Nanobody variants against the bacterial adapter protein ClpS

The target was the ATP-dependent Clp protease adapter protein ClpS, from bacteria.

Target sequence: MGQSATEVALPEVDKDAETKSREELDPGYLVVCWNDPVNLMSYVTLVFQKVFGWPRQKAERHMLEVHEKGKSVLVRETLERAEFYVHQLQHYRLQATLERAED

Starting nanobody, numbered sequentially along the chain: QVQLQESGGGLVQPGGSLRLSCAASGSISSFNIVGWYRQAPGKQREQVATIISGRPPYYADSVKGRFTISRDNAKNTVYLQMNSLKPEDTAVYYCNAFRPSSGGLFDDSWGQGTQVTVSS

Modelled complex:
Amino acid sequence: MGQSATEVALPEVDKDAETKSREELDPGYLVVCWNDPVNLMSYVTLVFQKVFGWPRQKAERHMLEVHEKGKSVLVRETLERAEFYVHQLQHYRLQATLERAED
Amino acid sequence: QVQLQESGGGLVQPGGSLRLSCAASGSISSFNIVGWYRQAPGKQREQVATIISGRPPYYADSVKGRFTISRDNAKNTVYLQMNSLKPEDTAVYYCNAFRPSSGGLFDDSWGQGTQVTVSS
């Protein structure tokens, strides 16, 4: 009985399981905030700071993108984390969506 | 609007521990974001630790593994356990609670701050 049979079985099982787990854990989802003229620019900036822990300058840059370009991609995350951020932004009455990134 | 009051600051030697408390004048259970911030002299206020309801707490890289944030909604209190303190942790520490308010407004409540000094 050779040792080659033992070695072959272990690597193949690990590869399949890792591939599925990596796809679910890959940060391939975008959190997007859309322009909404009802919300003040200063409010949008504050919410970005609180939800993402951003310094004011970064939050203002994204707010200006929303205001001037109609939307801003805020972060790229795993599915679970992106869903969480979308829910938080919607809780604060911002127009946010989840999108799969196209690489 | 909720009034927040910090306590538990003081002078401690490097490697020591302190537990900060933030007592709220009313219910904090509706504040989905609570946290601790700090400001050292001549520096901008920075986030230290934050709880957003529904996920594990966030920690700044400089304090991860040494600080633990928690909240006790029954006591209307937010805590910061600070272990393995370093001189770089010297700052005024501020408690913050944030939520949307009725009528389309928001509530961004801050405490007055408590001094933490880490010195030999």
């Amino acid at each position: 009985m050779g040792q080659s049979a033992t070695e072959v079985a272990l690597p193949e099982v690990d590869k399949d399981a890792e591939t599925k787990s990596r796809e679910e854990l890959d940060p391939g989802y975008l959190v997007v905030c859309w322009n909404d003229p009802v919300n003040l620019m200063s409010y949008v900036t504050l919410v970005f700071q609180k939800v993402f822990g951003w310094p004011r300058q970064k939050a203002e840059r994204h707010m200006l993108e929303v205001h001037e370009k109609g939307k801003s991609v805020l972060v790229r995350e795993t599915l679970e984390r992106a869903e969480f951020y979308v829910h938080q932004l919607q809780h604060y009455r911002l127009q946010a969506t989840l999108e799969r990134a196209e690489d | 609007q909720v009034q927040l009051q910090e306590s538990g600051g003081g002078l401690v030697q490097p490697g020591g521990s302190l537990r900060l408390s933030c007592a709220a004048s009313g219910s904090i259970s509706s504040f989905n974001i609570v946290g601790w911030y700090r400001q050292a002299p001549g520096k901008q206020r920075e986030q230290v630790a934050t709880i957003i309801s529904g996920r594990p707490p966030y920690y700044a890289d400089s304090v991860k593994g040494r600080f633990t944030i928690s909240r006790d909604n029954a006591k209307n209190t937010v805590y910061l356990q600070m272990n393995s303190l370093k001189p770089e942790d010297t700052a005024v520490y501020y408690c913050n609670a944030f939520r949307p308010s009725s009528g389309g407004l928001f509530d961004d409540s801050w405490g007055q701050g408590t001094q933490v000094t880490v010195s030999s």

All structures and changes in binding described here were predicted by computation, and none was measured.

1. The binder bearing D108E, in CDR3, was predicted to stick to the target far worse than the starting design, which served as the first template. The binder's D108 had formed a salt bridge with K50, on a helix of the target. Glutamate keeps the negative charge and adds just one methylene group, yet the variant could not be placed on the target with any confidence. The contacts did not explain so large an effect, and the template stayed as it was.

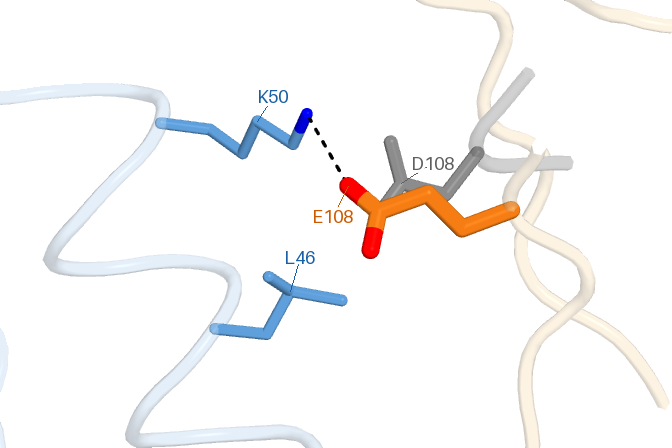
D108E beside target L46 and K50, with the old side chain in gray, the new one in orange and the target's residues in blue. Throughout, dashed lines are the polar contacts of just the one model drawn; the text counts only contacts that most of the models share.

2. When the binder underwent I33V, in CDR1, its complex with the target was expected to form far less readily than the template's. I33 had rested against the target's K50 and Y92, whose long aliphatic stem and aromatic ring both suit a hydrophobic neighbor. With valine, no reliable binding arrangement emerged. Valine is one carbon smaller and may have been too short to fill that space, so isoleucine remained.

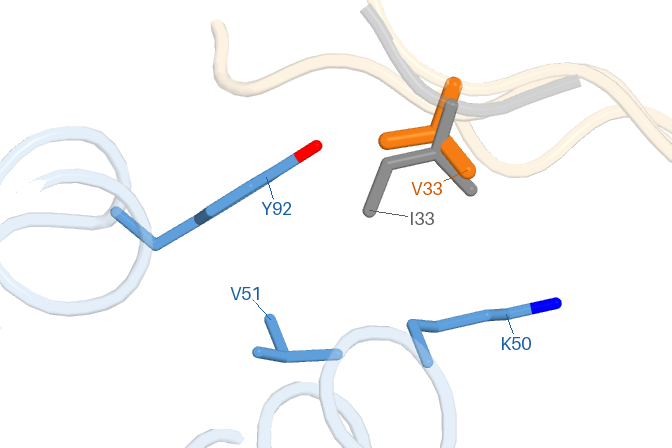
I33V, laid onto the earlier design's pose, with target K50, V51 and Y92.

3. Predicted binding after R55I, in CDR2, was better than that of the template. The binder's R55 had leaned on the target's F84, but it had also held a positive charge close to the target's R81. Isoleucine kept the contact with F84 and carried no charge. The gain plausibly came from relieving that repulsion while still offering the aromatic ring a nonpolar partner. This variant became the template.

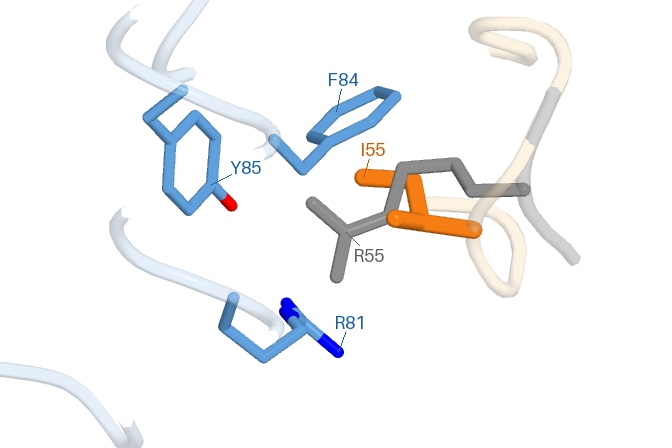
R55I with target R81, F84 and Y85.

4. With I33W in place in CDR1, computed binding was far weaker than for the template. Where isoleucine had nestled against the target's K50 and Y92, tryptophan left the complex without a dependable structure. Its double ring was probably too bulky for the site. Together with the valine result, this suggested that position 33 needed a close fit in size and shape, and that being hydrophobic was not enough. The replacement was dropped.

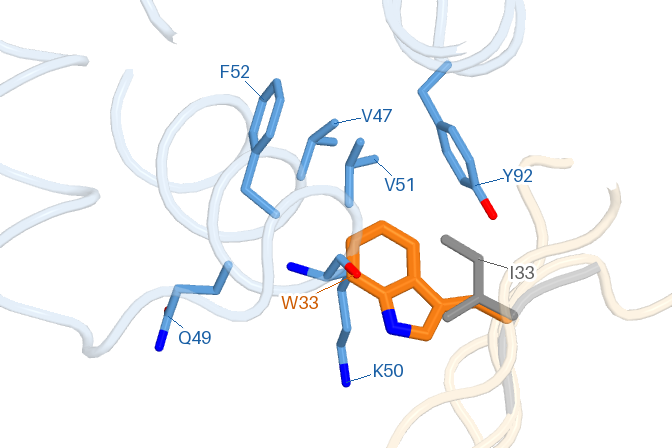
I33W, laid onto the earlier design's pose, with nearby target residues including K50, V51 and Y92.

5. The binder carrying L105Q, in CDR3, was predicted to hold the target less well than the template did. L105 had made a backbone hydrogen bond to R93, in a loop of the target, whereas glutamine only grazed that residue. Both amino acids have the same backbone atoms, so the effect was presumably indirect. Leucine may have helped settle this stretch of CDR3 in a way that a flexible polar side chain could not, and it was retained.

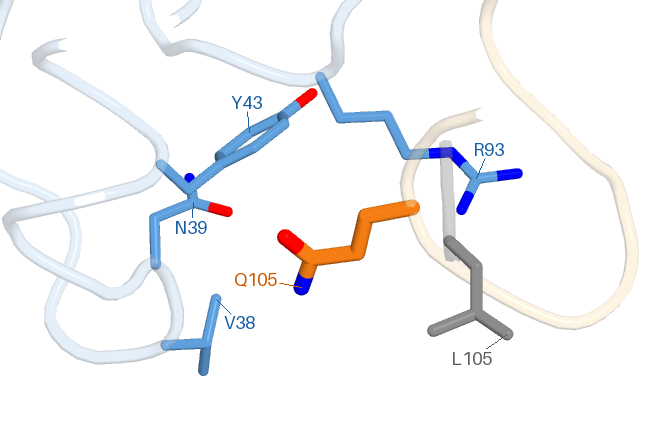
L105Q with target V38, N39, Y43 and R93.

6. Once the binder had undergone D108N, in CDR3, the modelled complex formed far less readily than the template's. Asparagine is nearly the same size and shape as aspartate, but it is neutral and cannot make the salt bridge that D108 had made with the target's K50. No trustworthy placement was found for the variant. That fitted a need for negative charge opposite the lysine, although the first variant had shown that charge alone was no guarantee. The template was unchanged.

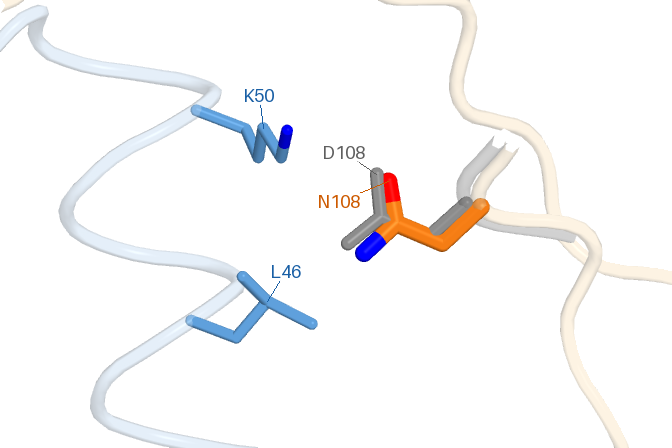
D108N, laid onto the earlier design's pose, with target L46 and K50.

7. Binding after I52Y, in CDR2, was predicted to be far worse than that of the template. The binder's I52 had been tucked among the target's V51, F84 and Q88. With tyrosine there, the way the two proteins met became uncertain. A long, rigid ring probably could not be accommodated where a compact side chain had sat, and the replacement went no further.

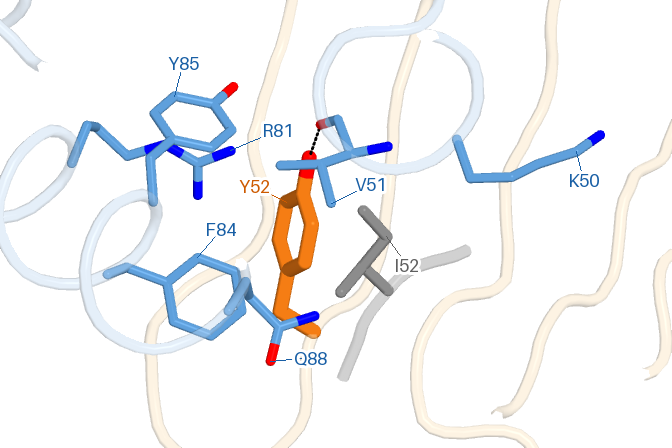
I52Y among target residues including V51, F84 and Q88.

8. With F98D in place in CDR3, expected binding was far weaker than for the template. F98 had lain against the target's L46, K50 and Y92, and its backbone had hydrogen-bonded to Y92. The aspartate variant gave no convincing complex. An acid near K50 might look attractive, but this one removed a broad nonpolar surface and would have put a charge beside a leucine and an aromatic ring. That cost likely outweighed any attraction to the lysine, and F98 stayed.

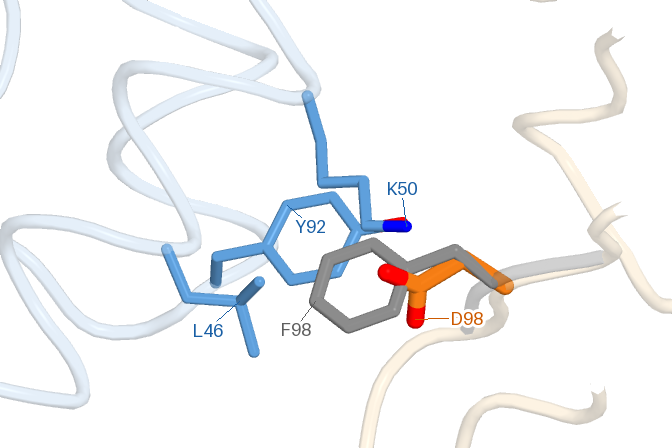
F98D, laid onto the earlier design's pose, with target L46, K50 and Y92.

9. The binder bearing D108E, this time on the template containing I55, was predicted to stick to the target better than that template. Glutamate preserved the salt bridge with the target's K50. The binder's framework residue Y37 gained a hydrogen bond to the same lysine, its I55 came to rest against target R81, and its S101 formed a backbone hydrogen bond to target R93. The backbone bond from binder F98 to target Y92 was lost.

The same replacement had fared far worse in the first variant, and the two sequences differed only at position 55. Perhaps the longer acid favored a slightly shifted fit that was available only once the repulsion with R81 had gone, though the contacts could not establish this. The variant became the template, now carrying R55I and D108E.

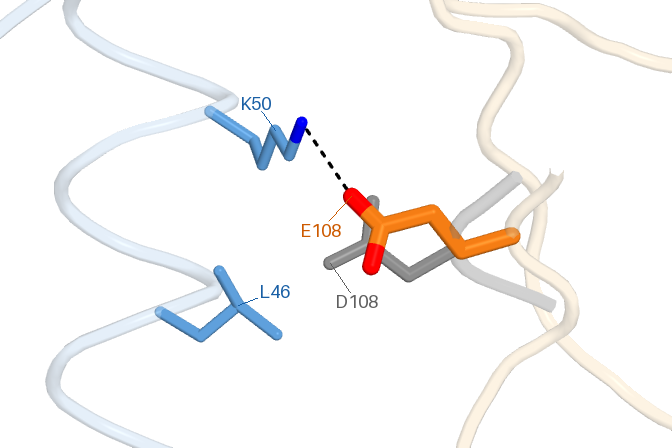
D108E with target L46 and K50.

10. When the binder underwent N96G, at the base of CDR3, the complex was expected to form far less readily than the template's. N96 had hydrogen-bonded to the target's K50, joining the binder's Y37 and E108 around that lysine. Glycine has no side chain to offer, and the variant found no well-defined position on the target. Both the missing bond and a looser backbone could have contributed. Asparagine was kept.

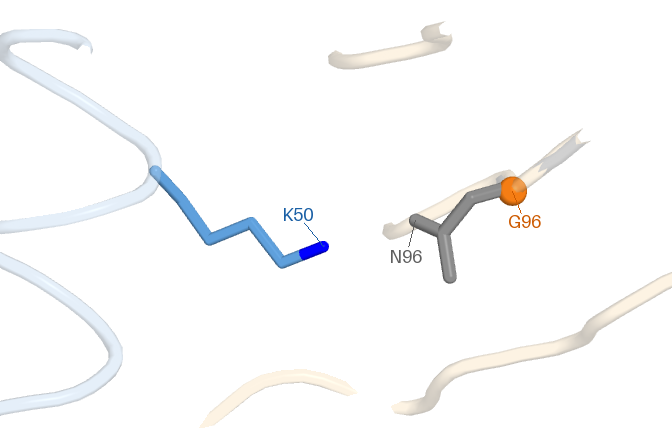
N96G, laid onto the earlier design's pose, with target K50.

11. Computed binding after L105R, in CDR3, was worse than that of the template. In this template, L105 sat against the target's Y43. Arginine made only glancing contact with Y43 and R93, and the neighboring binder residue G104 lost its backbone hydrogen bond to R93. Repulsion between the arginines may have played a part, but neutral glutamine had also done worse here. The simpler reading was that this position preferred a nonpolar side chain, and leucine again remained.

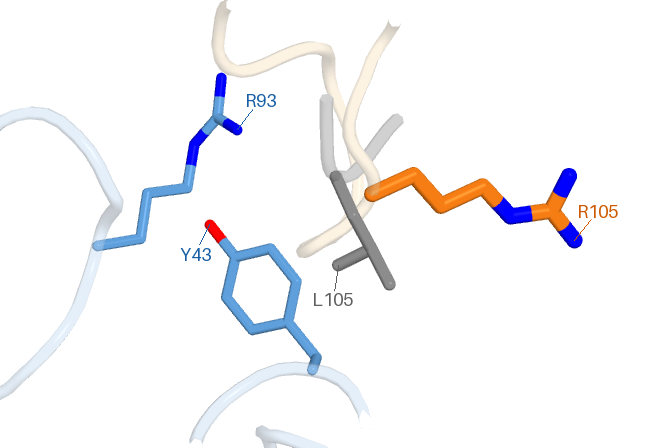
L105R with target Y43 and R93.

12. With I52N in place in CDR2, predicted binding was stronger than for the template. Isoleucine had been touching the target's F84 and Q88. Asparagine stayed against F84 and added hydrogen bonds to Q88 and to the backbone of target V51. Elsewhere, binder I33 gained contact with V51 and the binder's framework residue Q47 bonded to the backbone of target G53, while binder N32 gave up its hydrogen bond to Q88.

The site had looked like a place for a hydrophobic residue, but it also offered polar partners. Asparagine was apparently compact enough to fit, unlike tyrosine, and could pair with them, unlike isoleucine. I52N joined R55I and D108E in the template.

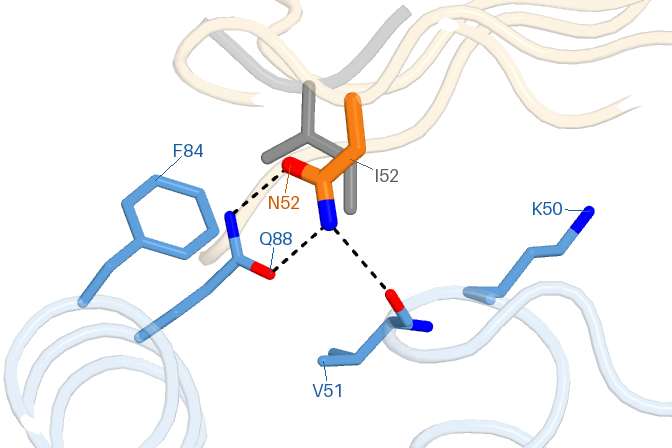
I52N with target K50, V51, F84 and Q88.

13. The binder carrying S102A, in CDR3, was predicted to hold the target about as well as the template did. Serine and alanine both just brushed the target's R93, so the hydroxyl seemed to contribute little. Farther off, the hydrogen bond to the backbone of target G53 passed from binder Q47 to binder Y58. With no clear gain, the replacement was not carried forward.

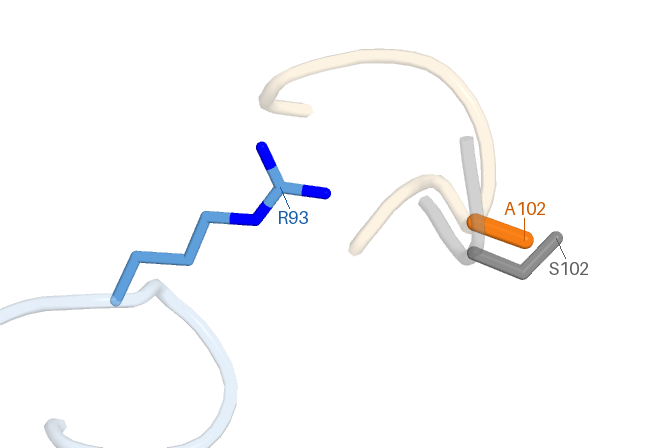
S102A with target R93.

14. Once the binder had undergone R99D, in CDR3, the modelled complex formed far less readily than the template's. R99 had only skimmed the target's Y92, and aspartate made no consistent contact with the target. More distant hydrogen bonds also disappeared, from binder Q47 to the backbone of target G53 and from binder N52 to the backbone of target V51. The faint contact of R99 did not account for such a drop. Reversing the charge may have disturbed the loop between F98 and P100, and with it the seating of the whole binder. Arginine stayed.

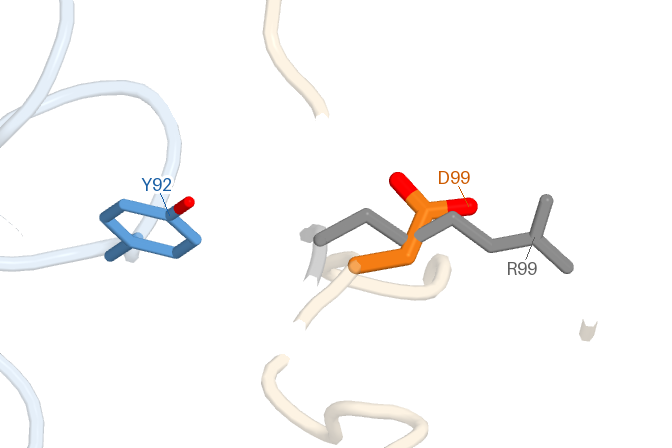
R99D with target Y92.

15. Binding after P100Y, in CDR3, was predicted to be far worse than that of the template. P100 had fitted against the target's H91 and Y92, the kind of flat rings that proline often pairs well with. For the tyrosine variant, no credible arrangement of the complex was obtained. The replacement added bulk and removed proline's restraint on the backbone, and either could have been responsible. It was not kept.

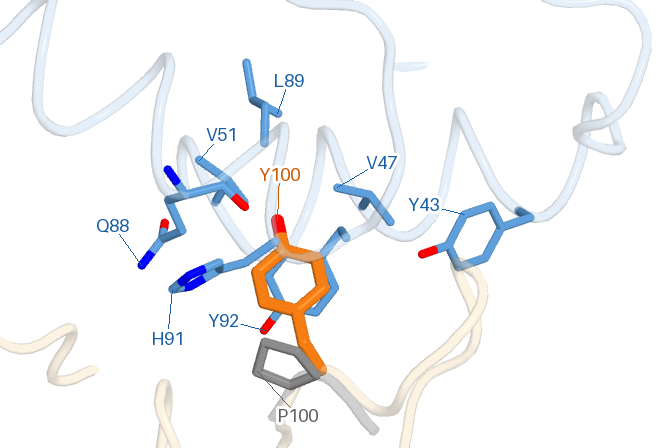
P100Y, laid onto the earlier design's pose, with nearby target residues including H91 and Y92.

16. With S53D in place in CDR2, expected binding was about the same as for the template. The binder's S53 had made only marginal contact with the target's F84, and the same held for aspartate. This position seemed to lie at the rim of the interface, where the added charge found neither a partner nor an obstacle. The template was left as it was.

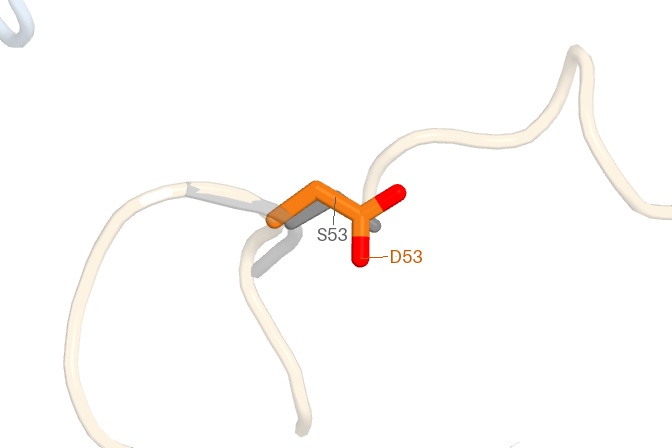
S53D, with no target residue close enough to be drawn.

The best design overall was variant 12, which combined R55I, D108E and I52N. It was predicted to bind far better than the starting nanobody, and its interface was modelled with confidence.

Final sequence: QVQLQESGGGLVQPGGSLRLSCAASGSISSFNIVGWYRQAPGKQREQVATINSGIPPYYADSVKGRFTISRDNAKNTVYLQMNSLKPEDTAVYYCNAFRPSSGGLFDESWGQGTQVTVSS

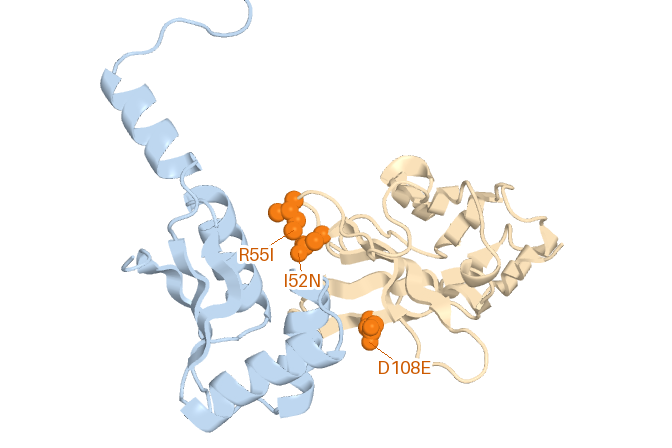
The whole final complex, with the target in pale blue, the binder in pale orange and the side chains that differ from the start as orange spheres.

The predictions favored a binder that surrounded the target's K50, with an acid at position 108 to pair with its charge and hydrogen bonds from N96 and Y37. Glutamate was the preferred acid only once I55 was present. They also favored closely fitted nonpolar side chains along the target's helices: binder I33 against K50 and V51, F98 against L46, K50 and Y92, and P100 against H91 and Y92. Binder L105 and F106 covered target Y43, while N32 hydrogen-bonded to Y92 and the backbone of G104 to R93, although F106, N32, G104 and Y37 were never varied.

In CDR2, the predictions favored a compact polar residue at position 52, able to reach the target's Q88 and the backbone of V51, and an uncharged, nonpolar one at position 55, against target F84 and Y85. Binder positions 53 and 102 tolerated the replacements tried, without benefit. The changes disfavored were a positive charge near target R81, the loss of a partner for K50, large rings at binder positions 33, 52 or 100, a shorter side chain at 33, polar or charged residues at 105, and an acid at 98 or 99, even though R99 itself scarcely met the target.